User: The target is lysozyme from Propionivibrio, possibly a single domain of it.

Target sequence: MLLARDLEPLEIYLSAVFPDLTQNEFDALASFCFNVGLRAFETSTMFRMLKAGDKTGAANEFGRWIHGGGKELPGLVRRRADERDLFLGR

Starting nanobody, numbered sequentially along the chain: QVQLQESGGGLVQAGGSLRLSCAGSGRSISTLAMAWFRQAPGKEREFVSSISGSNGATVYRDSVKGRFTIARDNAANAVYLQMNSLKPEDTAVYYCAAQDRRSFKIYWGQGTQVTVSS

Reply: None of these binders has been made or assayed, so all structures and effects on binding are predictions.

User: The first trial is G53S, in the binder's CDR2, where the glycine only grazes the target's E8. What happens?

Reply: Computed binding goes up, and this design becomes the template. S53 hydrogen-bonds to E8 through both backbone and side chain, replacing bonds from the binder's S52 and S54. The binder's R101 also gains a salt bridge to the target's E11. The added hydroxyl probably gives the E8 carboxylate a better-placed partner.

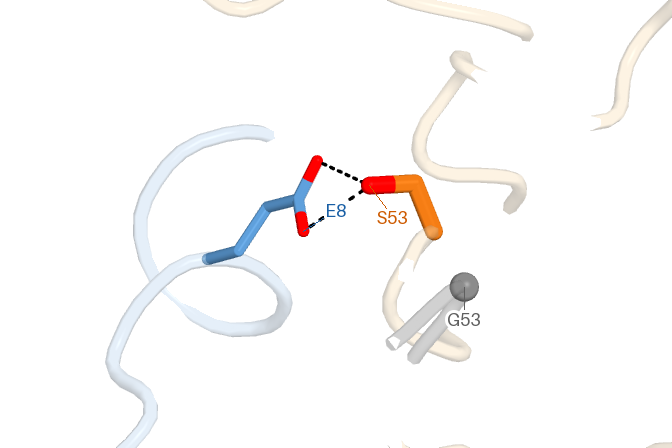
G53S beside the target's E8, with the old side chain in gray, the new one in orange and target residues in blue. Only one of the repeated predictions is pictured each time, with dashes for its possible hydrogen bonds; some don't hold up in repeat predictions, and the text doesn't count them.

User: What about Q99Y in CDR3? The glutamine rests against the target's I12 and hydrogen-bonds to S15.

Reply: It is predicted to be tolerated, with no gain, so Q99 stays. The tyrosine spreads over the target's E8, E11, I12 and S15, and hydrogen-bonds to E11 instead of S15. The new contacts may simply compensate for the lost bond.

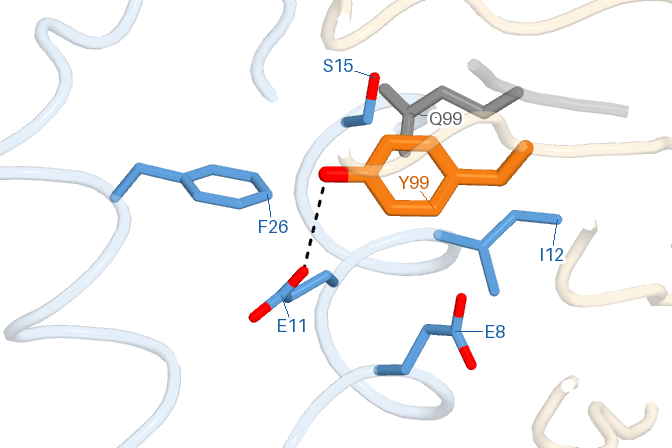
Q99Y with the target's E8, E11, I12, S15 and F26.

User: And Q99V, replacing that same contact with I12 and S15?

Reply: It ranks far lower. The variant cannot be placed reliably on the target, so there are no new contacts to read. Valine is short and has no polar group, which plausibly leaves S15 without a partner.

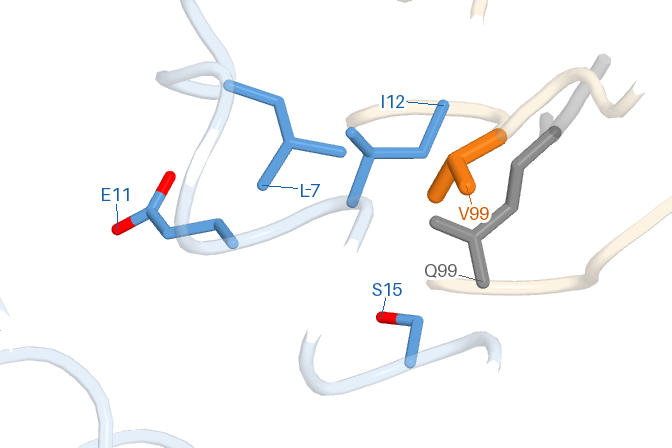
Q99V with the target's L7, E11, I12 and S15.

User: Next is Q99H+F104Y. Besides Q99, this changes the CDR3 phenylalanine lying against the target's Q23 and F26.

Reply: The pair comes out level with the template and is not kept. H99 retains the I12 contact and the S15 hydrogen bond while reaching E11. Y104 keeps its neighbors and adds a hydrogen bond to Q23. Both seem to preserve the old roles, though their separate effects are unknown.

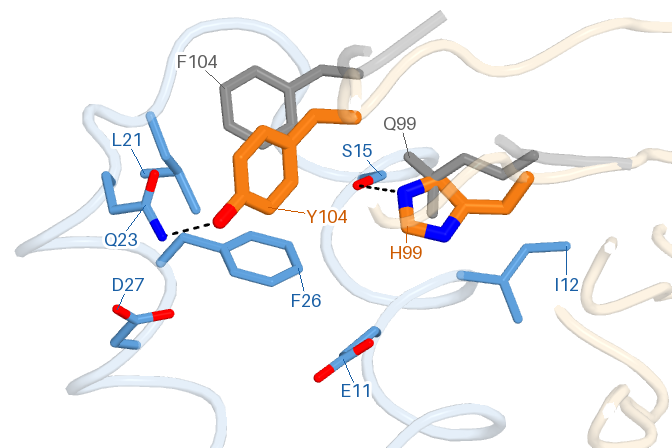
Q99H+F104Y with target residues including E11, I12, S15, Q23 and F26.

User: The binder's S50, in CDR2, touches the target's P9 and hydrogen-bonds to its backbone. How does S50N fare?

Reply: The edit is predicted to be severely damaging. No dependable bound arrangement emerges. Asparagine can also donate hydrogen bonds, but it may be too bulky for a site that fits a small hydroxyl.

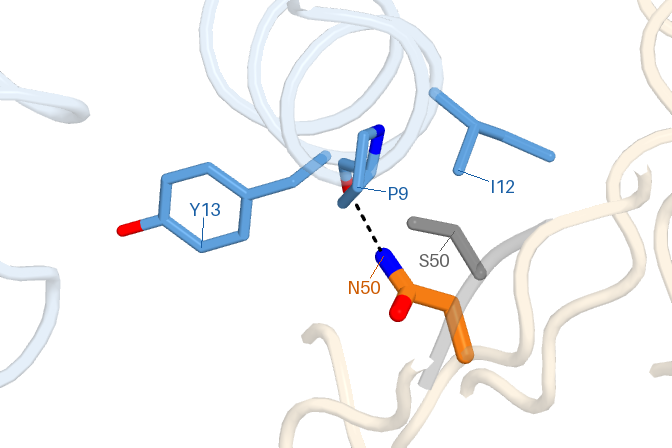
S50N with the target's P9, I12 and Y13.

User: What does F104L do alone, in place of the ring against Q23 and F26?

Reply: Computed binding is about unchanged, and the template stands. Leucine loses the target's Q23 but still meets F26, suggesting that a sizable nonpolar side chain is enough here, aromatic or not.

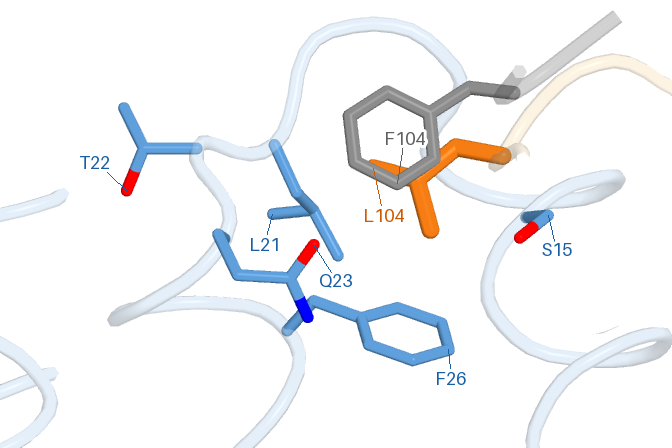
F104L with target residues including S15, Q23 and F26.

User: Now S53G+R101V. S53 hydrogen-bonds to the target's E8, while R101, in CDR3, touches E8 and forms a salt bridge with E11.

Reply: This comes out behind in the prediction. G53 keeps the backbone bond to E8, and the binder's S52 and S54 regain their bonds to it. V101 still touches E8 but cannot pair with E11. Losing the serine hydroxyl, the positive charge or both could explain the drop.

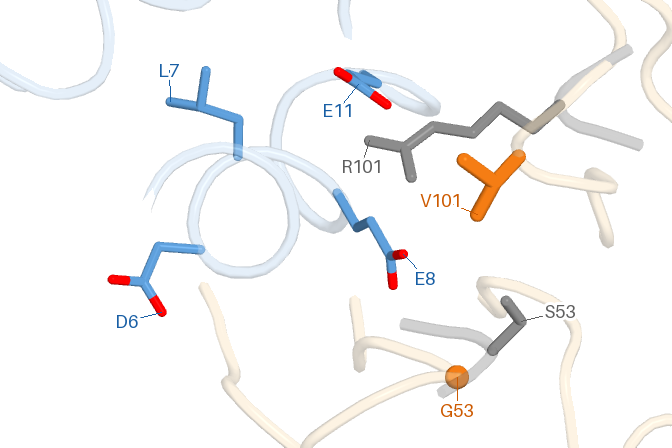
S53G+R101V with the target's D6, L7, E8 and E11.

User: How about S54G+A97L? S54, in CDR2, only brushes the target's E8, and A97, at the base of CDR3, hardly reaches I12.

Reply: The pair is expected to enhance affinity, and both edits enter the template. L97 sits against I12, while G54 makes only a glancing contact with the target's R5. Elsewhere, the binder's F37 reaches V17, R101 adds a salt bridge to E8, and F104 trades Q23 for E11, though A33 loses E8 and I106 loses A16. Leucine may fill a nonpolar gap and glycine may relax the loop, but neither can be credited alone.

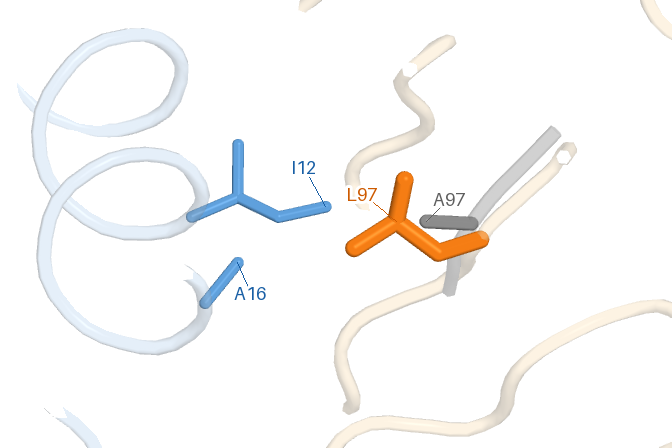
A97L with the target's I12 and A16.

User: The binder's I106, in CDR3, now contacts the target's I12 and S15. What follows from I106V?

Reply: Computed binding goes down sharply. Valine keeps only S15. Farther away, the binder's F47 loses L38, S52 loses P9, and S50 loses its hydrogen bond to the P9 backbone. Shortening this side chain by one carbon seems to unsettle the wider interface.

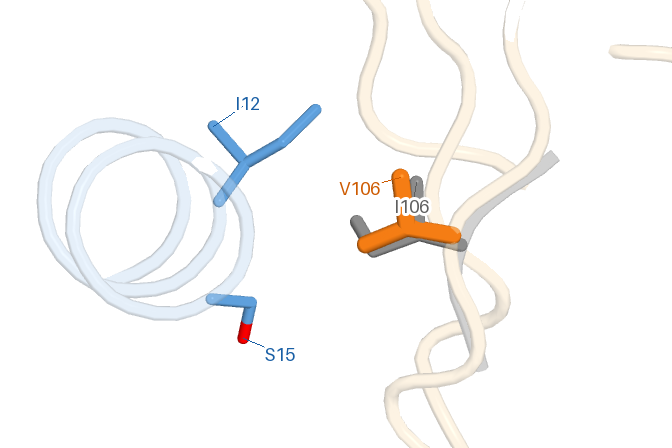
I106V with the target's I12 and S15.

User: And L97F, where the leucine sits against the target's I12?

Reply: That falls far behind the template in the prediction. The ring touches I12 and A16, but the binder settles in a different position. Its A35 leaves I12, F47 leaves L38, and F37 moves from V17 to I12 and Y13. Phenylalanine probably overfills a space that accommodates leucine.

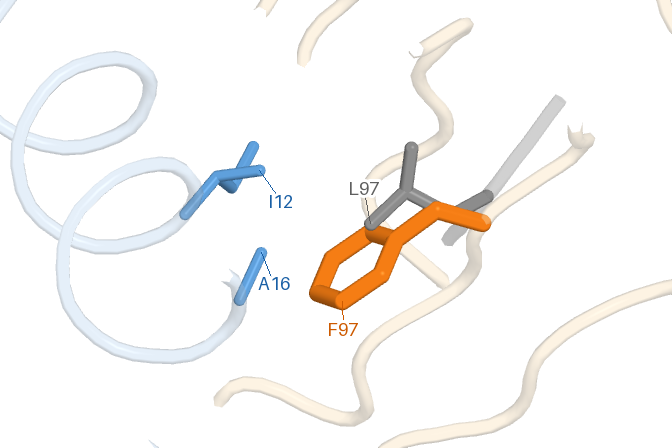
L97F with the target's I12 and A16.

User: F104 currently lies against the target's E11 and F26. What about F104N?

Reply: It is expected to reduce affinity. Asparagine gives up both contacts and only skims Q23, and the binder's I106 loses I12. Since leucine is tolerated in an earlier template, the likely shortfall is nonpolar bulk against F26.

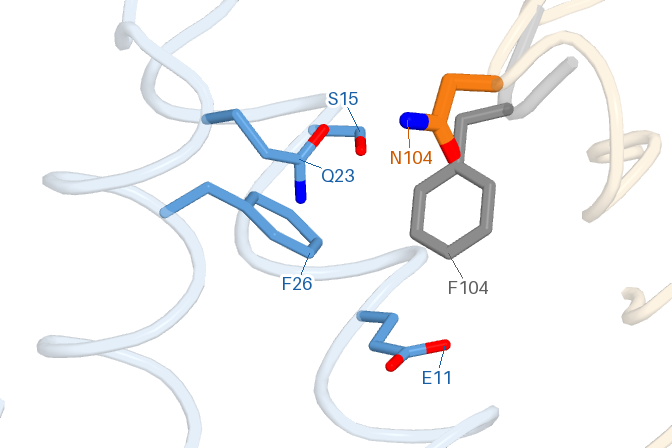
F104N with the target's E11, S15, Q23 and F26.

User: Q99V comes up again, on the present template. Here Q99 touches the target's I12 and hydrogen-bonds to both the I12 backbone and S15.

Reply: Once more it ranks far lower, and the prediction finds no trustworthy way to seat the binder. The added S54G+A97L evidently does not make up for a short, nonpolar residue at 99.

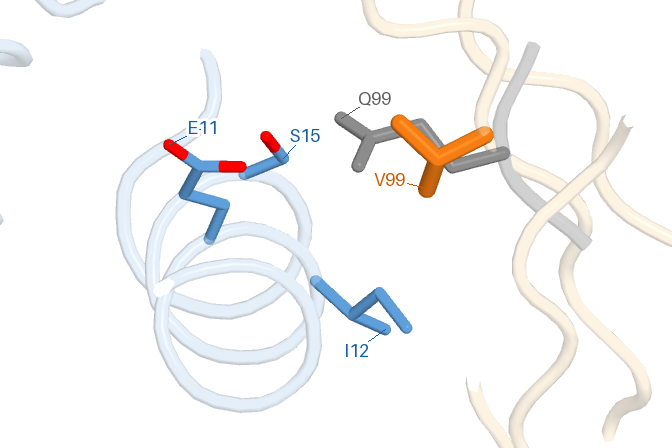
Q99V with the target's E11, I12 and S15.

User: What of Q99N, a shorter amide in place of those same bonds to I12 and S15?

Reply: It is predicted to be strongly damaging. N99 touches I12 but makes neither hydrogen bond. The binder's F104 also swaps E11 for Q23, and I106 loses I12. Polarity alone appears insufficient: glutamine, histidine and tyrosine all extend far enough to bond with S15 or E11, whereas asparagine falls short.

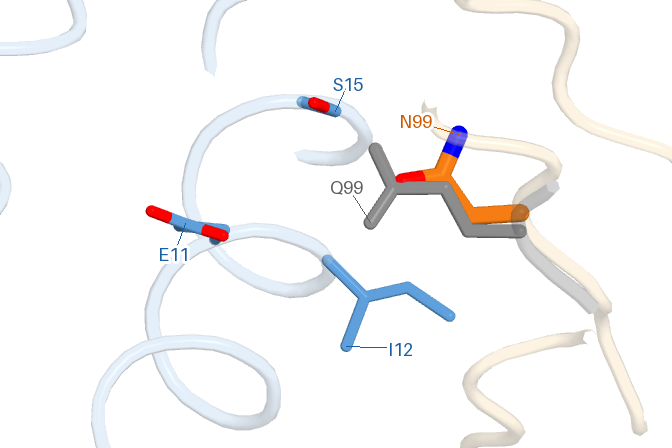
Q99N with the target's E11, I12 and S15.

User: Back at S50, with its hydrogen bond to the target's P9 backbone, what does S50V do?

Reply: Computed binding goes down steeply. Valine touches P9 and I12 but cannot make that bond. The binder's A35 loses I12, and S52 loses its close fit against E8 and P9, despite gaining a hydrogen bond to E8. Taken with S50N, this suggests that the site needs both small size and a hydrogen-bond donor.

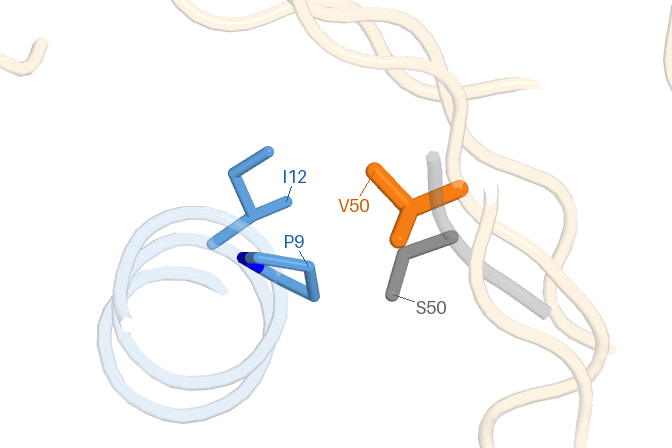
S50V with the target's P9 and I12.

User: The next trial is A35Y, in CDR1. The alanine's methyl group meets the target's I12.

Reply: The variant ranks far below the template. Its placement on the target is too uncertain to describe contacts. An alanine that already reaches I12 probably leaves no room for a tyrosine ring.

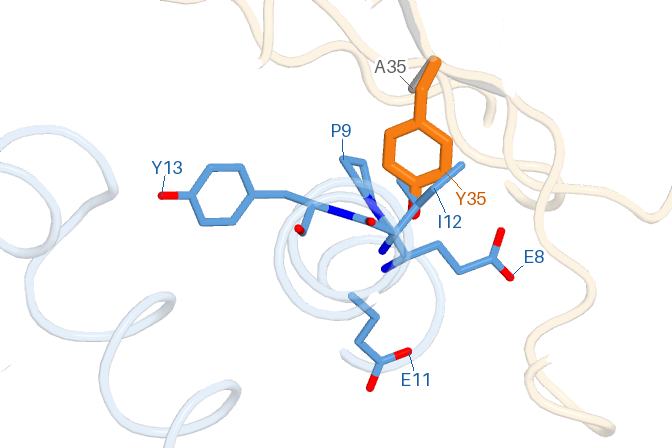
A35Y, laid onto the earlier design's pose, with the target's E8, P9, E11, I12 and Y13.

User: And A98P? This CDR3 alanine has only marginal contact with the target's I12.

Reply: It is expected to reduce affinity greatly. No credible complex is predicted, and so faint a contact does not explain the loss. Proline removes a backbone NH and restricts the chain, so it may distort the stretch carrying the binder's L97 and Q99.

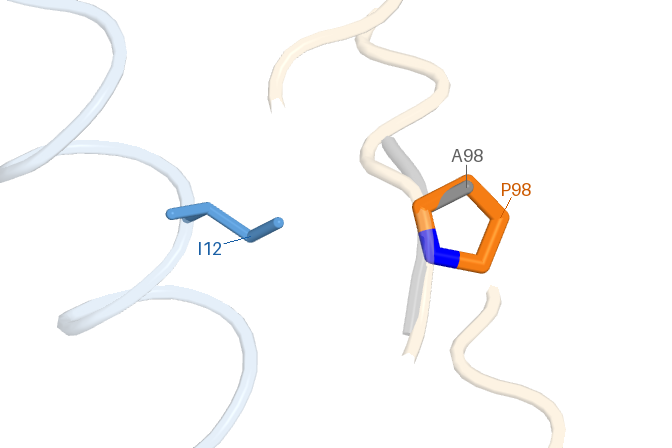
A98P with the target's I12.

User: How does I106L fare, replacing the isoleucine against the target's I12 and S15?

Reply: It comes out ahead in the prediction and becomes the template. L106 keeps S15 and trades I12 for A16. The binder's N55 gains a hydrogen bond to the target's D6, while Q99 loses its bond to the I12 backbone. Leucine is larger than valine and branches farther out than isoleucine, which may suit this helix surface, though the contacts do not settle the cause.

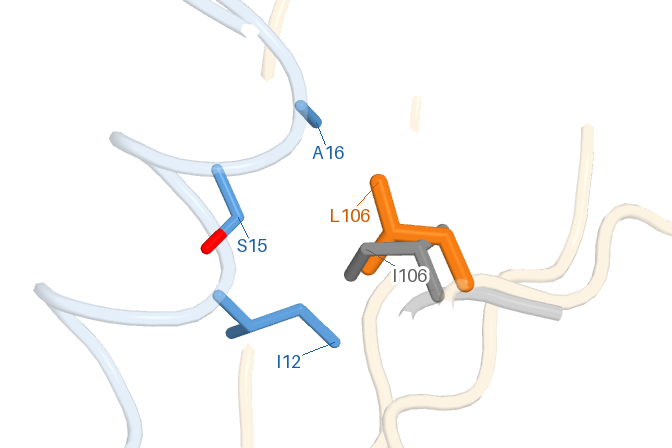
I106L with the target's I12, S15 and A16.

User: What about R101Y? The arginine lies along the target's E8 and forms salt bridges with E8 and E11.

Reply: Computed binding goes down, so R101 stays. Tyrosine still touches E8, but the salt bridges disappear, the binder's S52 loses E8, and F104 loses E11. This acidic patch apparently prefers a positive charge, consistent with the earlier pair containing R101V.

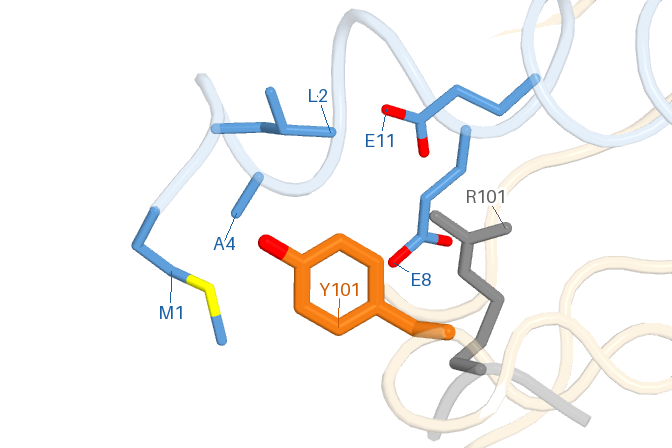
R101Y with target residues including E8 and E11.

User: Which design is best overall, and what does this target want from a binder?

Reply: The best carries G53S+S54G+A97L+I106L. It ranks far higher than the starting nanobody, and its interface is predicted with confidence.

Final sequence: QVQLQESGGGLVQAGGSLRLSCAGSGRSISTLAMAWFRQAPGKEREFVSSISSGNGATVYRDSVKGRFTIARDNAANAVYLQMNSLKPEDTAVYYCLAQDRRSFKLYWGQGTQVTVSS

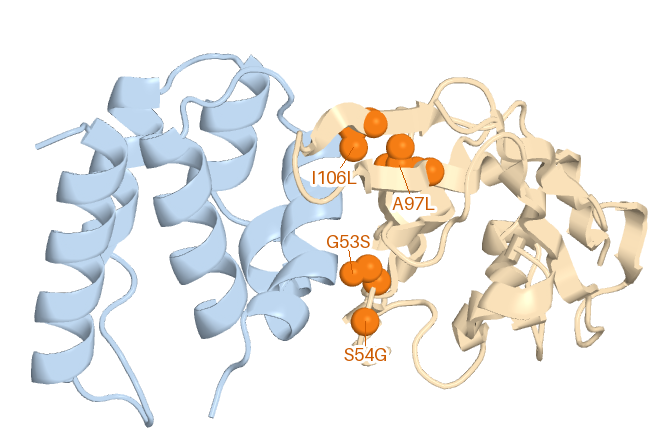
The final complex, with the target in pale blue, the binder in pale orange and side chains that differ from the start as orange spheres.

The predictions favor a close fit along the target's helix from E8 to V17. Around its I12, they favor a small alanine at binder position 35 and leucine at 97, although that leucine's gain is seen only together with G54. Leucine is also preferred at 106, against S15 and A16. Position 104 suits a sizable hydrophobic side chain facing F26.

The favored polar contacts depend on reach and charge. Serine at 50 bonds to the target's P9 backbone, serine at 53 bonds to E8, and arginine at 101 pairs with E8 and E11. Position 99 calls for a side chain long enough to hydrogen-bond to S15 or E11, such as glutamine.

The binder's framework also contributes in the model, though no trial edits it. F37, F47 and W108 cover the target's Y13, A16, V17 and L38, while E44, R61 and D62 pair with its K51, E42 and R39, respectively.

The predictions argue against large rings at 35 or 97, asparagine or valine at 50 or 99, proline at 98, valine at 106, a small polar residue at 104, and removing the positive charge at 101.